Swapping side chains on a nanobody against an Imm33-like protein

The target was an Imm33-like domain-containing protein: MQEFIEEQKLLCEEFDSAYIKVNADDEVAIAVQTLDREPIVGIRKKVEAGSKVAWYIYGGELDEGEENLFEIVTITQLLEIFPDVMPYLALEEGFRFMIDQDDYEDVWKADS

The starting nanobody, numbered sequentially along its chain, was: QVQLVESGGGLVQAGGSLRLSCTASGRTDDIDLVAWFRQAPGKERDRVSAIAWEGRYIWYHDSVKGRFTISRDNAKNTVYLQMNSLKPEDTAVYYCAASGFDLDRPFAPSYYWGQGTQVTVSS

The two are predicted to dock like this:
Amino acid sequence: MQEFIEEQKLLCEEFDSAYIKVNADDEVAIAVQTLDREPIVGIRKKVEAGSKVAWYIYGGELDEGEENLFEIVTITQLLEIFPDVMPYLALEEGFRFMIDQDDYEDVWKADS
Amino acid sequence: QVQLVESGGGLVQAGGSLRLSCTASGRTDDIDLVAWFRQAPGKERDRVSAIAWEGRYIWYHDSVKGRFTISRDNAKNTVYLQMNSLKPEDTAVYYCAASGFDLDRPFAPSYYWGQGTQVTVSS
């Protein structure tokens, strides 16, 4: 957790985002079975009433029925599963990222 | 609720060029990534190239690097695949596919496929 804080702050500064602290018990939705696809996509959506999930993470092109592959995990669990996304998780609502295994990185705020 | 329409396919001699277009309509806000796939007779569908809808990510399969160029014009909701130095092995039905998330529904990934456009490269 603490090893990512500086990178998270630097990314927020670079892309003109507010810094949203990431806590170990925060939750993300992740389609673990798709993470061998490229690019890895992250989307920070507005948190709906009754939900604690802001980030949705998946790989490549999703297909019919693959919405069932998403699992809710804590940040602590995410560190064991796929820490590569950790630097981006402090970006504010509306941000998206795409990364791949070749250190490719793209970060932008979607039109709302 | 996105519709994708491909165009630009046809018959061309080896060494020639074609430009494919994929035009999106409907709820294009749900799109994050557009990819071109191709499927030759008796073969599985192969990923050719991909581009982020709003970001900068671009990817090419090794077999087309240096010959094909993907681009977009968001004012026209269109992704292009410029195919130069075409070879007979590029003959296939080319499909565009879009994926993303439904902005109005939680846990609602979205995906869409076009109908395909035939590219035939003759010797």

All structures and binding outcomes here were computed, not measured.

The variant with Asp32Glu, Ala52Ser, Glu54Gly and Phe101Met was a keeper, predicted to bind better than the start. Glu32 kept the salt bridge to target Arg96 and traded a hydrogen bond with Tyr58 for packing against Val41, Ile43 and Trp108. Ser52 hydrogen-bonded to target Asp106, Gly54 gave up a hydrogen bond to target Trp108, and Met101 covered the same hydrophobic patch as phenylalanine. No single swap could be credited, and all four were carried forward.

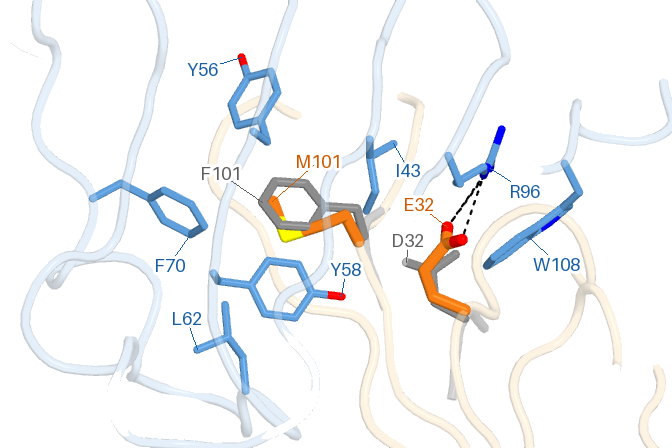
Phe101Met and Asp32Glu (old side chains gray, new orange) with target Ile43, Tyr58, Phe70 and Arg96 (blue). Throughout, dashed lines are the polar contacts of just the one model drawn; a bond that most other predictions lack is treated as absent in the text.

Once Ser52Lys and Arg56Tyr were added, the nanobody became a far weaker binder in the prediction. Ser52 had nestled against target Met98 and Trp108, and Arg56 had formed a salt bridge with target Asp106. No reliable complex emerged, so crowding by lysine and the lost charge pair were only possible explanations.

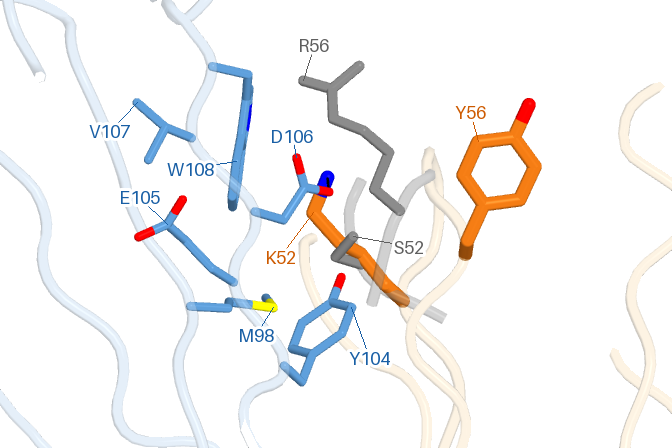
Ser52Lys and Arg56Tyr with target Met98, Asp106 and Trp108.

For Met101Trp with Arg105Glu, the computed verdict was worse binding. Tryptophan kept methionine's partners and also reached target Lys45 and Leu62, while Glu105 retained the backbone hydrogen bond to that lysine. Elsewhere, binder Ser52 and Trp53 came away from target Trp108, hinting that the fit had shifted.

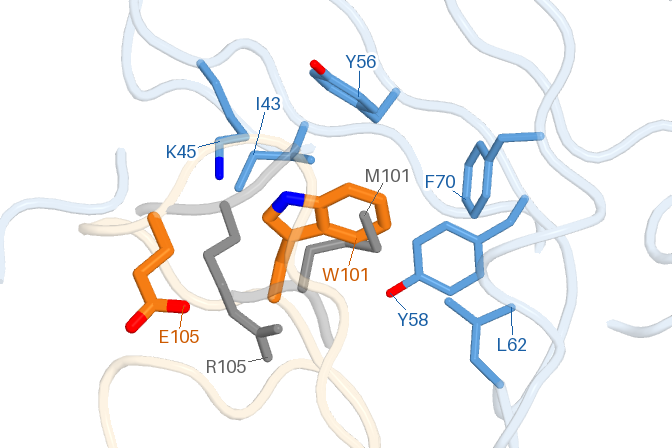
Met101Trp and Arg105Glu with target Lys45, Tyr56, Tyr58 and Leu62.

The sequence containing Ser52Ala was predicted to bind far more tightly, and became the best design so far. Restoring alanine kept the contact with target Met98 but lost those with Asp106 and Trp108. Meanwhile, binder Tyr57 gained backbone hydrogen bonds to target Tyr104 and Asp106. A small nonpolar group probably suited the methionine and let the loop settle against the target strand.

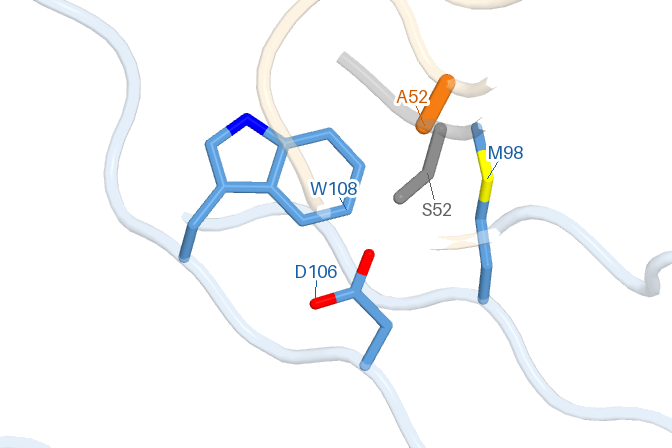
Ser52Ala with target Met98, Asp106 and Trp108.

The Gly54Thr variant was dropped, with much worse predicted binding. Glycine had only grazed target Trp108, whereas threonine packed against it and hydrogen-bonded to Asp106. However, binder Arg56 and Tyr57 both lost their backbone bonds to that aspartate, suggesting that the backbone pairing was worth more than the new contacts.

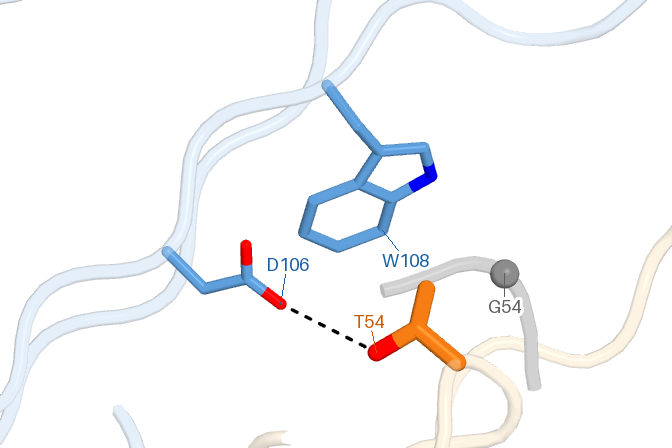
Gly54Thr with target Asp106 and Trp108.

With Ala50Gly and Tyr57His introduced, the modelled binder became far weaker. Ala50 had only brushed target Glu61, but Tyr57 had rested against target Pro39, Met98 and Tyr104. The smaller, more polar histidine may have covered that surface poorly, though the swaps were not separated and the binder's placement was uncertain.

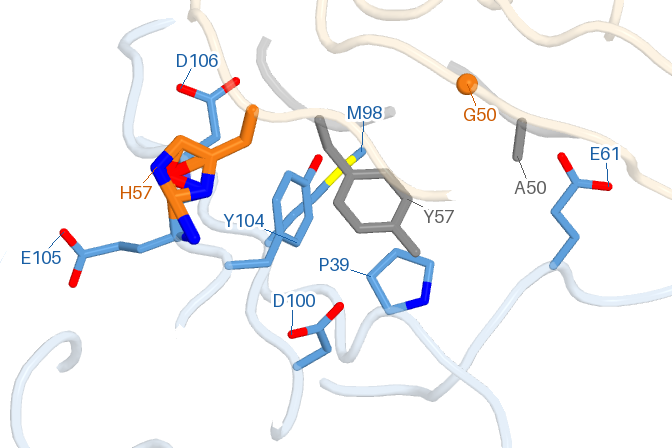
Tyr57His and Ala50Gly with target Pro39, Glu61, Met98 and Tyr104.

The verdict on Ala35Val, Leu103Met, Phe107Asn and Pro109Glu was a steep fall in predicted binding. Phe107 had covered target Ala29, Tyr56, Phe70 and Ile72, and Pro109 had met target Leu62 and Glu67. Their polar replacements lost that packing. Val35 made only slight contact with target Glu61, while Met103 gained packing on target Lys45. The loss of hydrophobic contact seemed the likeliest cause.

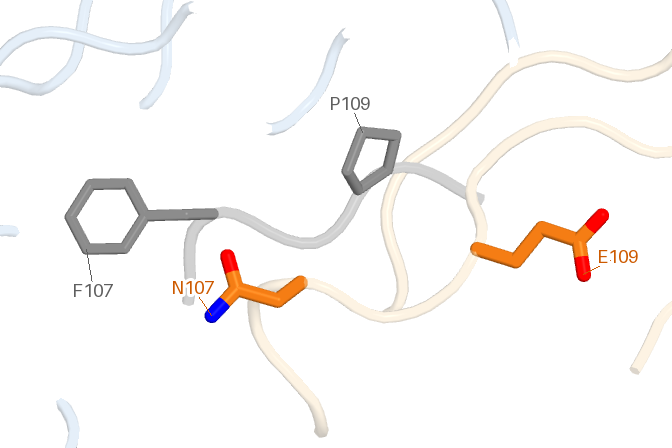
Phe107Asn and Pro109Glu, with the old binder laid onto the new pose and no target residue near enough to draw.

The sequence carrying Leu33Glu bound far more loosely in the prediction. Leucine had sat among target Pro39, Gly60, Glu61 and Met98. The variant could not be placed reliably, but a negative charge would plausibly be unwelcome between nonpolar groups and another glutamate.

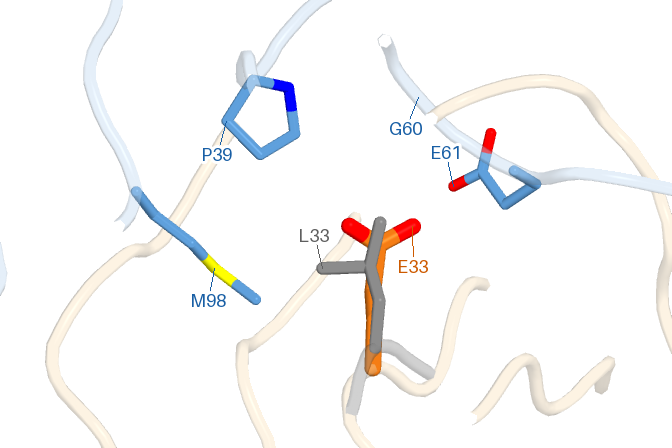
Leu33Glu laid onto the earlier design's pose, with target Pro39, Glu61 and Met98.

The Leu33Lys variant was discarded, as it was expected to bind much worse. Lysine could in principle have paired with target Glu61, yet no convincing complex formed. With both charges failing, leucine's nonpolar packing against target Pro39 and Met98 looked like the important feature.

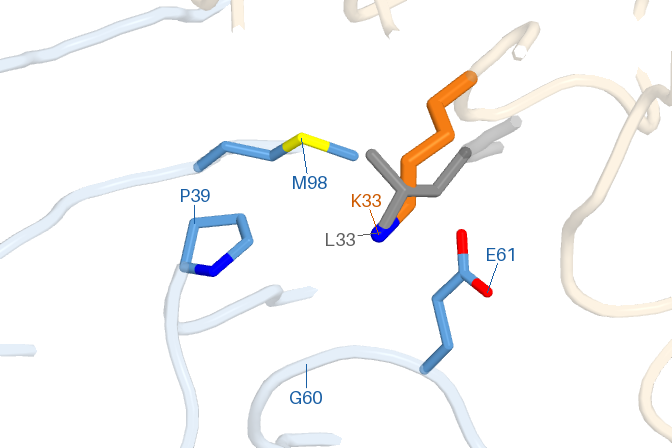
Leu33Lys with target Pro39, Glu61 and Met98.

Once Gly54Tyr, Arg56Gly, Gly100Ile and Leu103Glu went in, predicted binding became far weaker. These swaps removed the arginine paired with target Asp106 and put bulk where glycines had skimmed target Trp108 and Tyr58. Leu103 had made only glancing contacts. Without a dependable structure, the blame could not be divided.

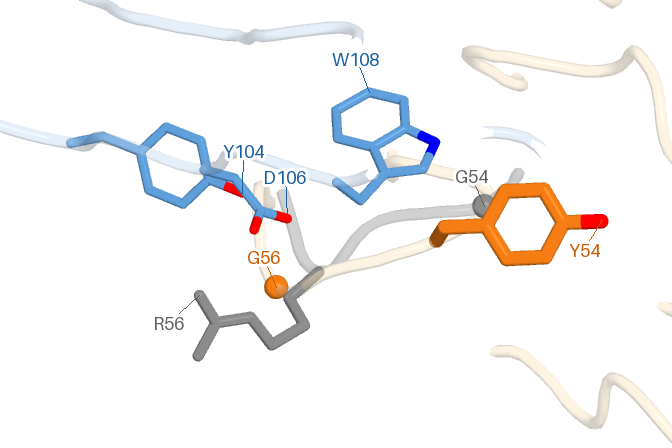
Arg56Gly and Gly54Tyr with target Tyr104, Asp106 and Trp108.

For Gly100Met, the computed verdict was much poorer binding. Glycine had lightly touched target Tyr58, and methionine found no stable partner. The contacts did not explain so large a loss, though the loop may have needed glycine's backbone freedom.

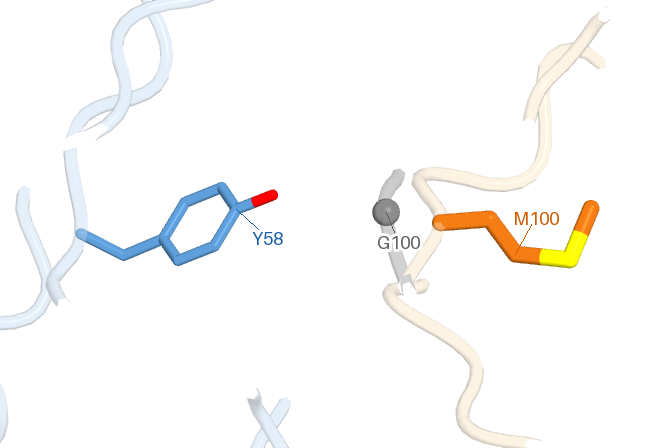
Gly100Met with target Tyr58.

The sequence containing Leu33Val was predicted to hold the target far more loosely, and gave no trustworthy pose. Valine is nonpolar but shorter and branched nearer the backbone, so it may have failed to span target Pro39, Glu61 and Met98 as leucine had. Shape apparently mattered as well as hydrophobicity.

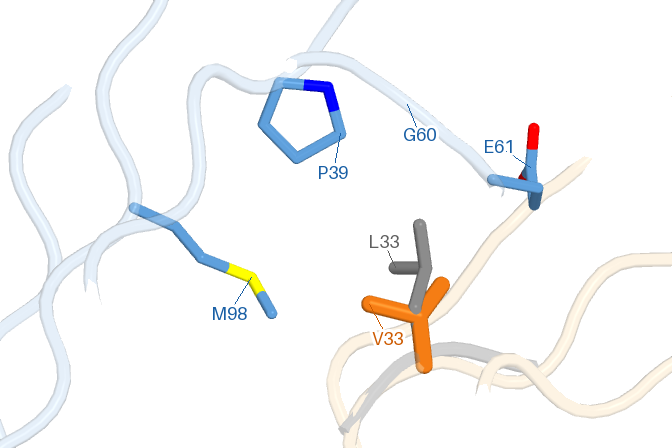
Leu33Val laid onto the earlier design's pose, with target Pro39, Glu61 and Met98.

The Gly55Ile variant was dropped, with far worse modelled binding. Like glycine, isoleucine scarcely met target Asp106, but binder Tyr57 lost its packing on target Met98 and its backbone bond to Asp106. A branched side chain probably distorted the loop.

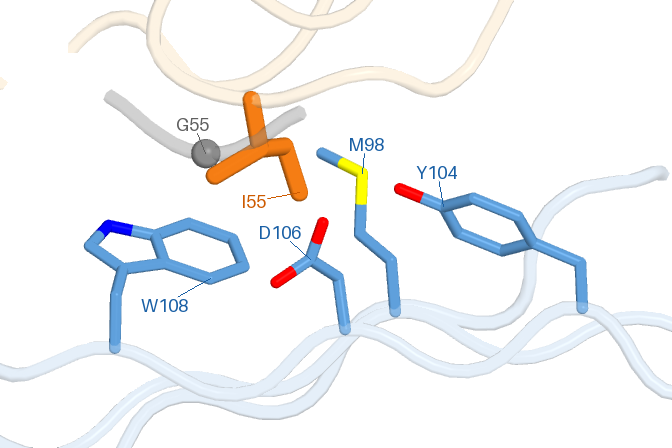
Gly55Ile with target Met98, Asp106 and Trp108.

With Gly54Leu, Ser99Arg, Gly100Lys and Pro106Glu in place, the nanobody was predicted to be a much weaker binder. Ser99 had lain against target Glu61, while the other three had hardly touched the target. The new contacts could not be established, but three large side chains replacing small ones may have crowded the interface.

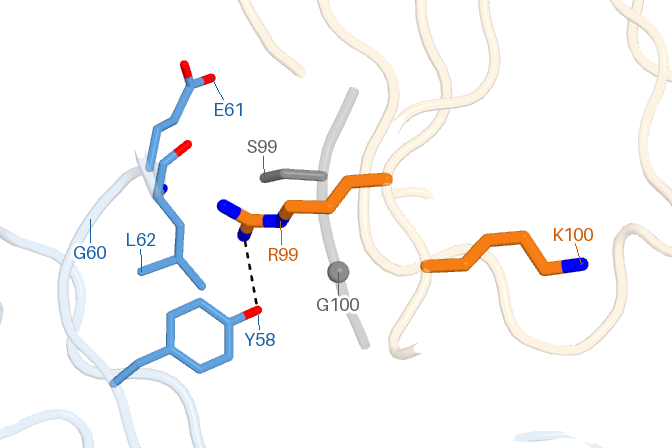
Ser99Arg and Gly100Lys with target Tyr58, Glu61 and Leu62.

The verdict on Glu32Asp with Arg56Ala was sharply worsened binding in the prediction. The shorter Asp32 kept the salt bridge to target Arg96 but touched Trp108 instead of Ile43. Ala56 made backbone bonds to target Tyr104 and Asp106 but could not form arginine's salt bridge. Either loss could have contributed.

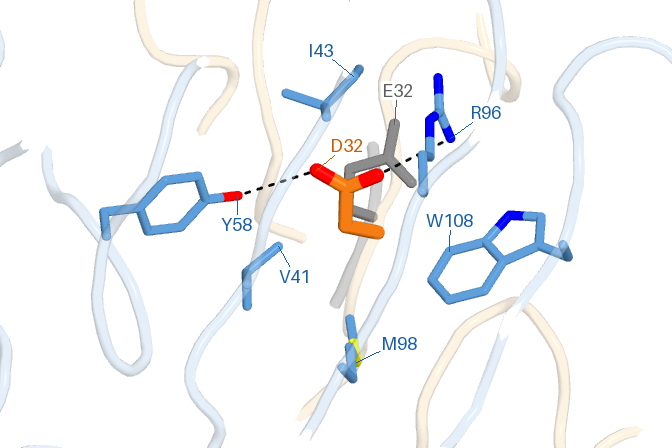
Glu32Asp with target Ile43, Arg96 and Trp108.

The sequence with Ala52Ser and Gly54Asp was computed to bind much more loosely. Ser52 still touched target Met98, but Asp54 brought a negative charge close to target Asp106, and binder Arg56 and Tyr57 each lost a backbone bond. Repulsion was a plausible factor, although serine at 52 had already fared much worse than alanine.

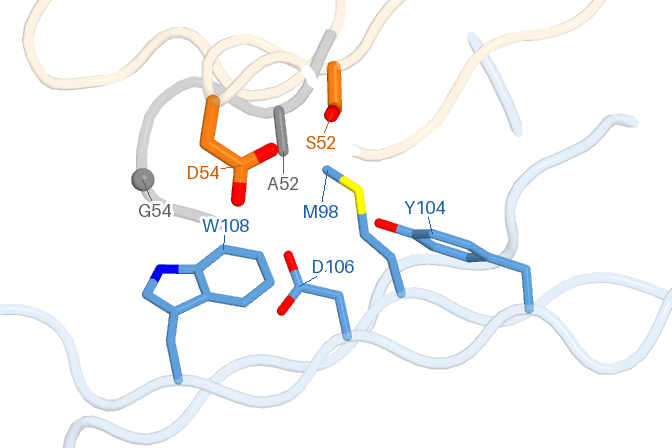
Ala52Ser and Gly54Asp with target Met98, Tyr104 and Asp106.

The variant with Ser99Lys and Pro109Gly was set aside, predicted to bind far worse and lacking a credible pose. Lysine may have been too long for serine's spot against target Glu61, while glycine removed the rigid ring that had leaned on target Leu62 and Glu67.

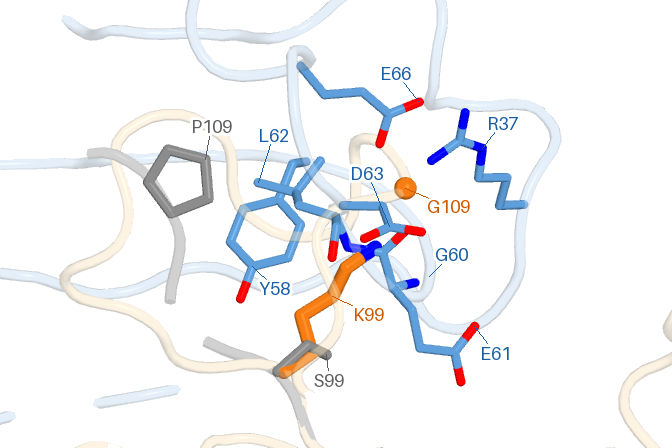
Pro109Gly and Ser99Lys laid onto the earlier design's pose, with target Glu61, Leu62 and Asp63.

Once Arg56Lys and Tyr111Arg were introduced, the nanobody became a tighter predicted binder and the best design so far. Tyr111 had packed against target Asp63 and Glu64, whereas arginine lay against Glu61 and formed a salt bridge with Asp63. Lys56 lost the salt bridge to target Asp106 but kept the backbone bond and added another to Tyr104. A positive charge likely suited the target's acidic loop, though neither swap was tested alone.

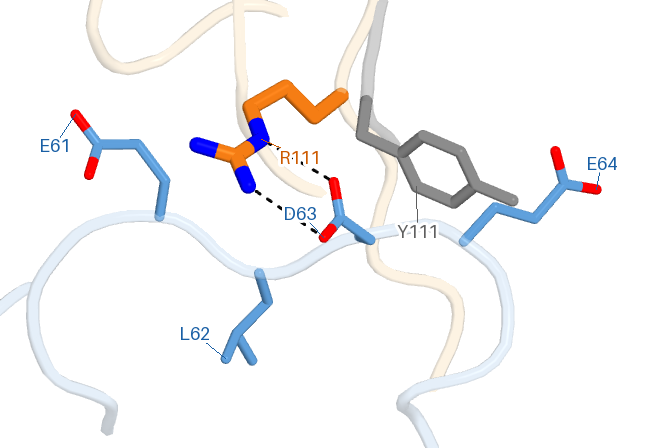
Tyr111Arg with target Glu61, Asp63 and Glu64.

For Gly55Arg with Phe107Val, the predicted verdict was weaker binding. Arg55 turned glycine's faint contacts into a salt bridge with target Asp106 and packing on Trp108. Val107 still touched target Tyr56 and Phe70 but no longer reached Ala29 or Ile72, and binder Glu32 and Leu33 also lost some packing. Those losses apparently outweighed the new charge pair.

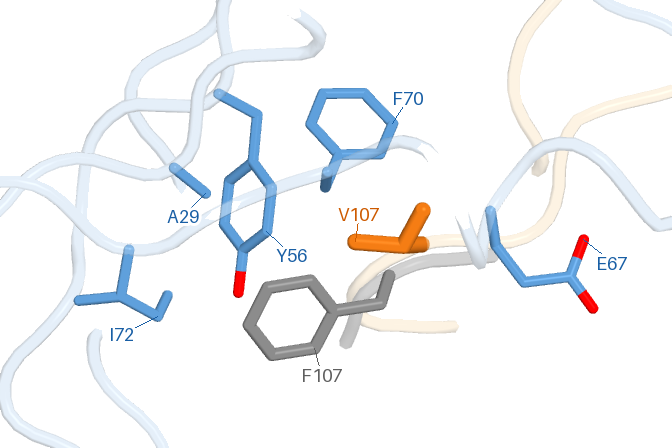
Phe107Val with target Ala29, Tyr56, Phe70 and Ile72.

The best design overall carried Asp32Glu, Glu54Gly, Arg56Lys, Phe101Met and Tyr111Arg. It had a confidently modelled interface and was predicted to bind far better than the start. Its sequence was: QVQLVESGGGLVQAGGSLRLSCTASGRTDDIELVAWFRQAPGKERDRVSAIAWGGKYIWYHDSVKGRFTISRDNAKNTVYLQMNSLKPEDTAVYYCAASGMDLDRPFAPSRYWGQGTQVTVSS

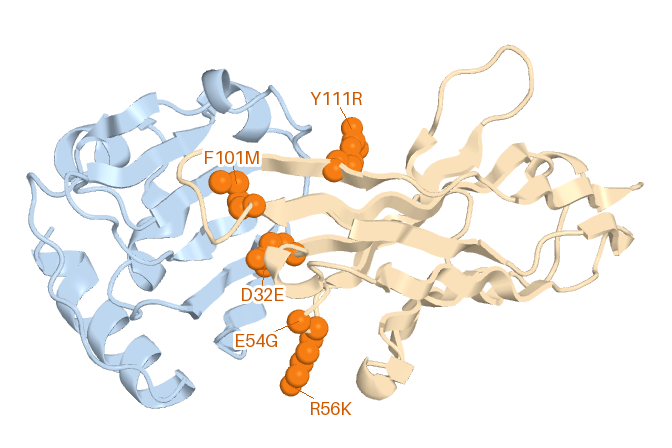
The final complex, with the target pale blue, the binder pale orange and side chains that differ from the start as orange spheres.

Against this target, the predictions favored well-fitted nonpolar side chains. Binder Leu33, Ala52 and Tyr57 gathered around target Met98, with single swaps supporting leucine at 33 and alanine at 52. Binder Met101, Phe107 and Pro109 covered the patch around target Tyr56 and Phe70, although the evidence there came from combined swaps.

The favored polar contacts were backbone hydrogen bonds from binder positions 56 and 57 to target Tyr104 and Asp106, a glutamate at binder position 32 facing target Arg96, and an arginine at 111 facing target Asp63. The predictions also favored keeping the binder small at Gly54, Gly55, Gly100 and probably Ser99. They argued against charging or shortening Leu33, shrinking Phe107, and gaining side-chain contacts at the expense of the backbone pairing.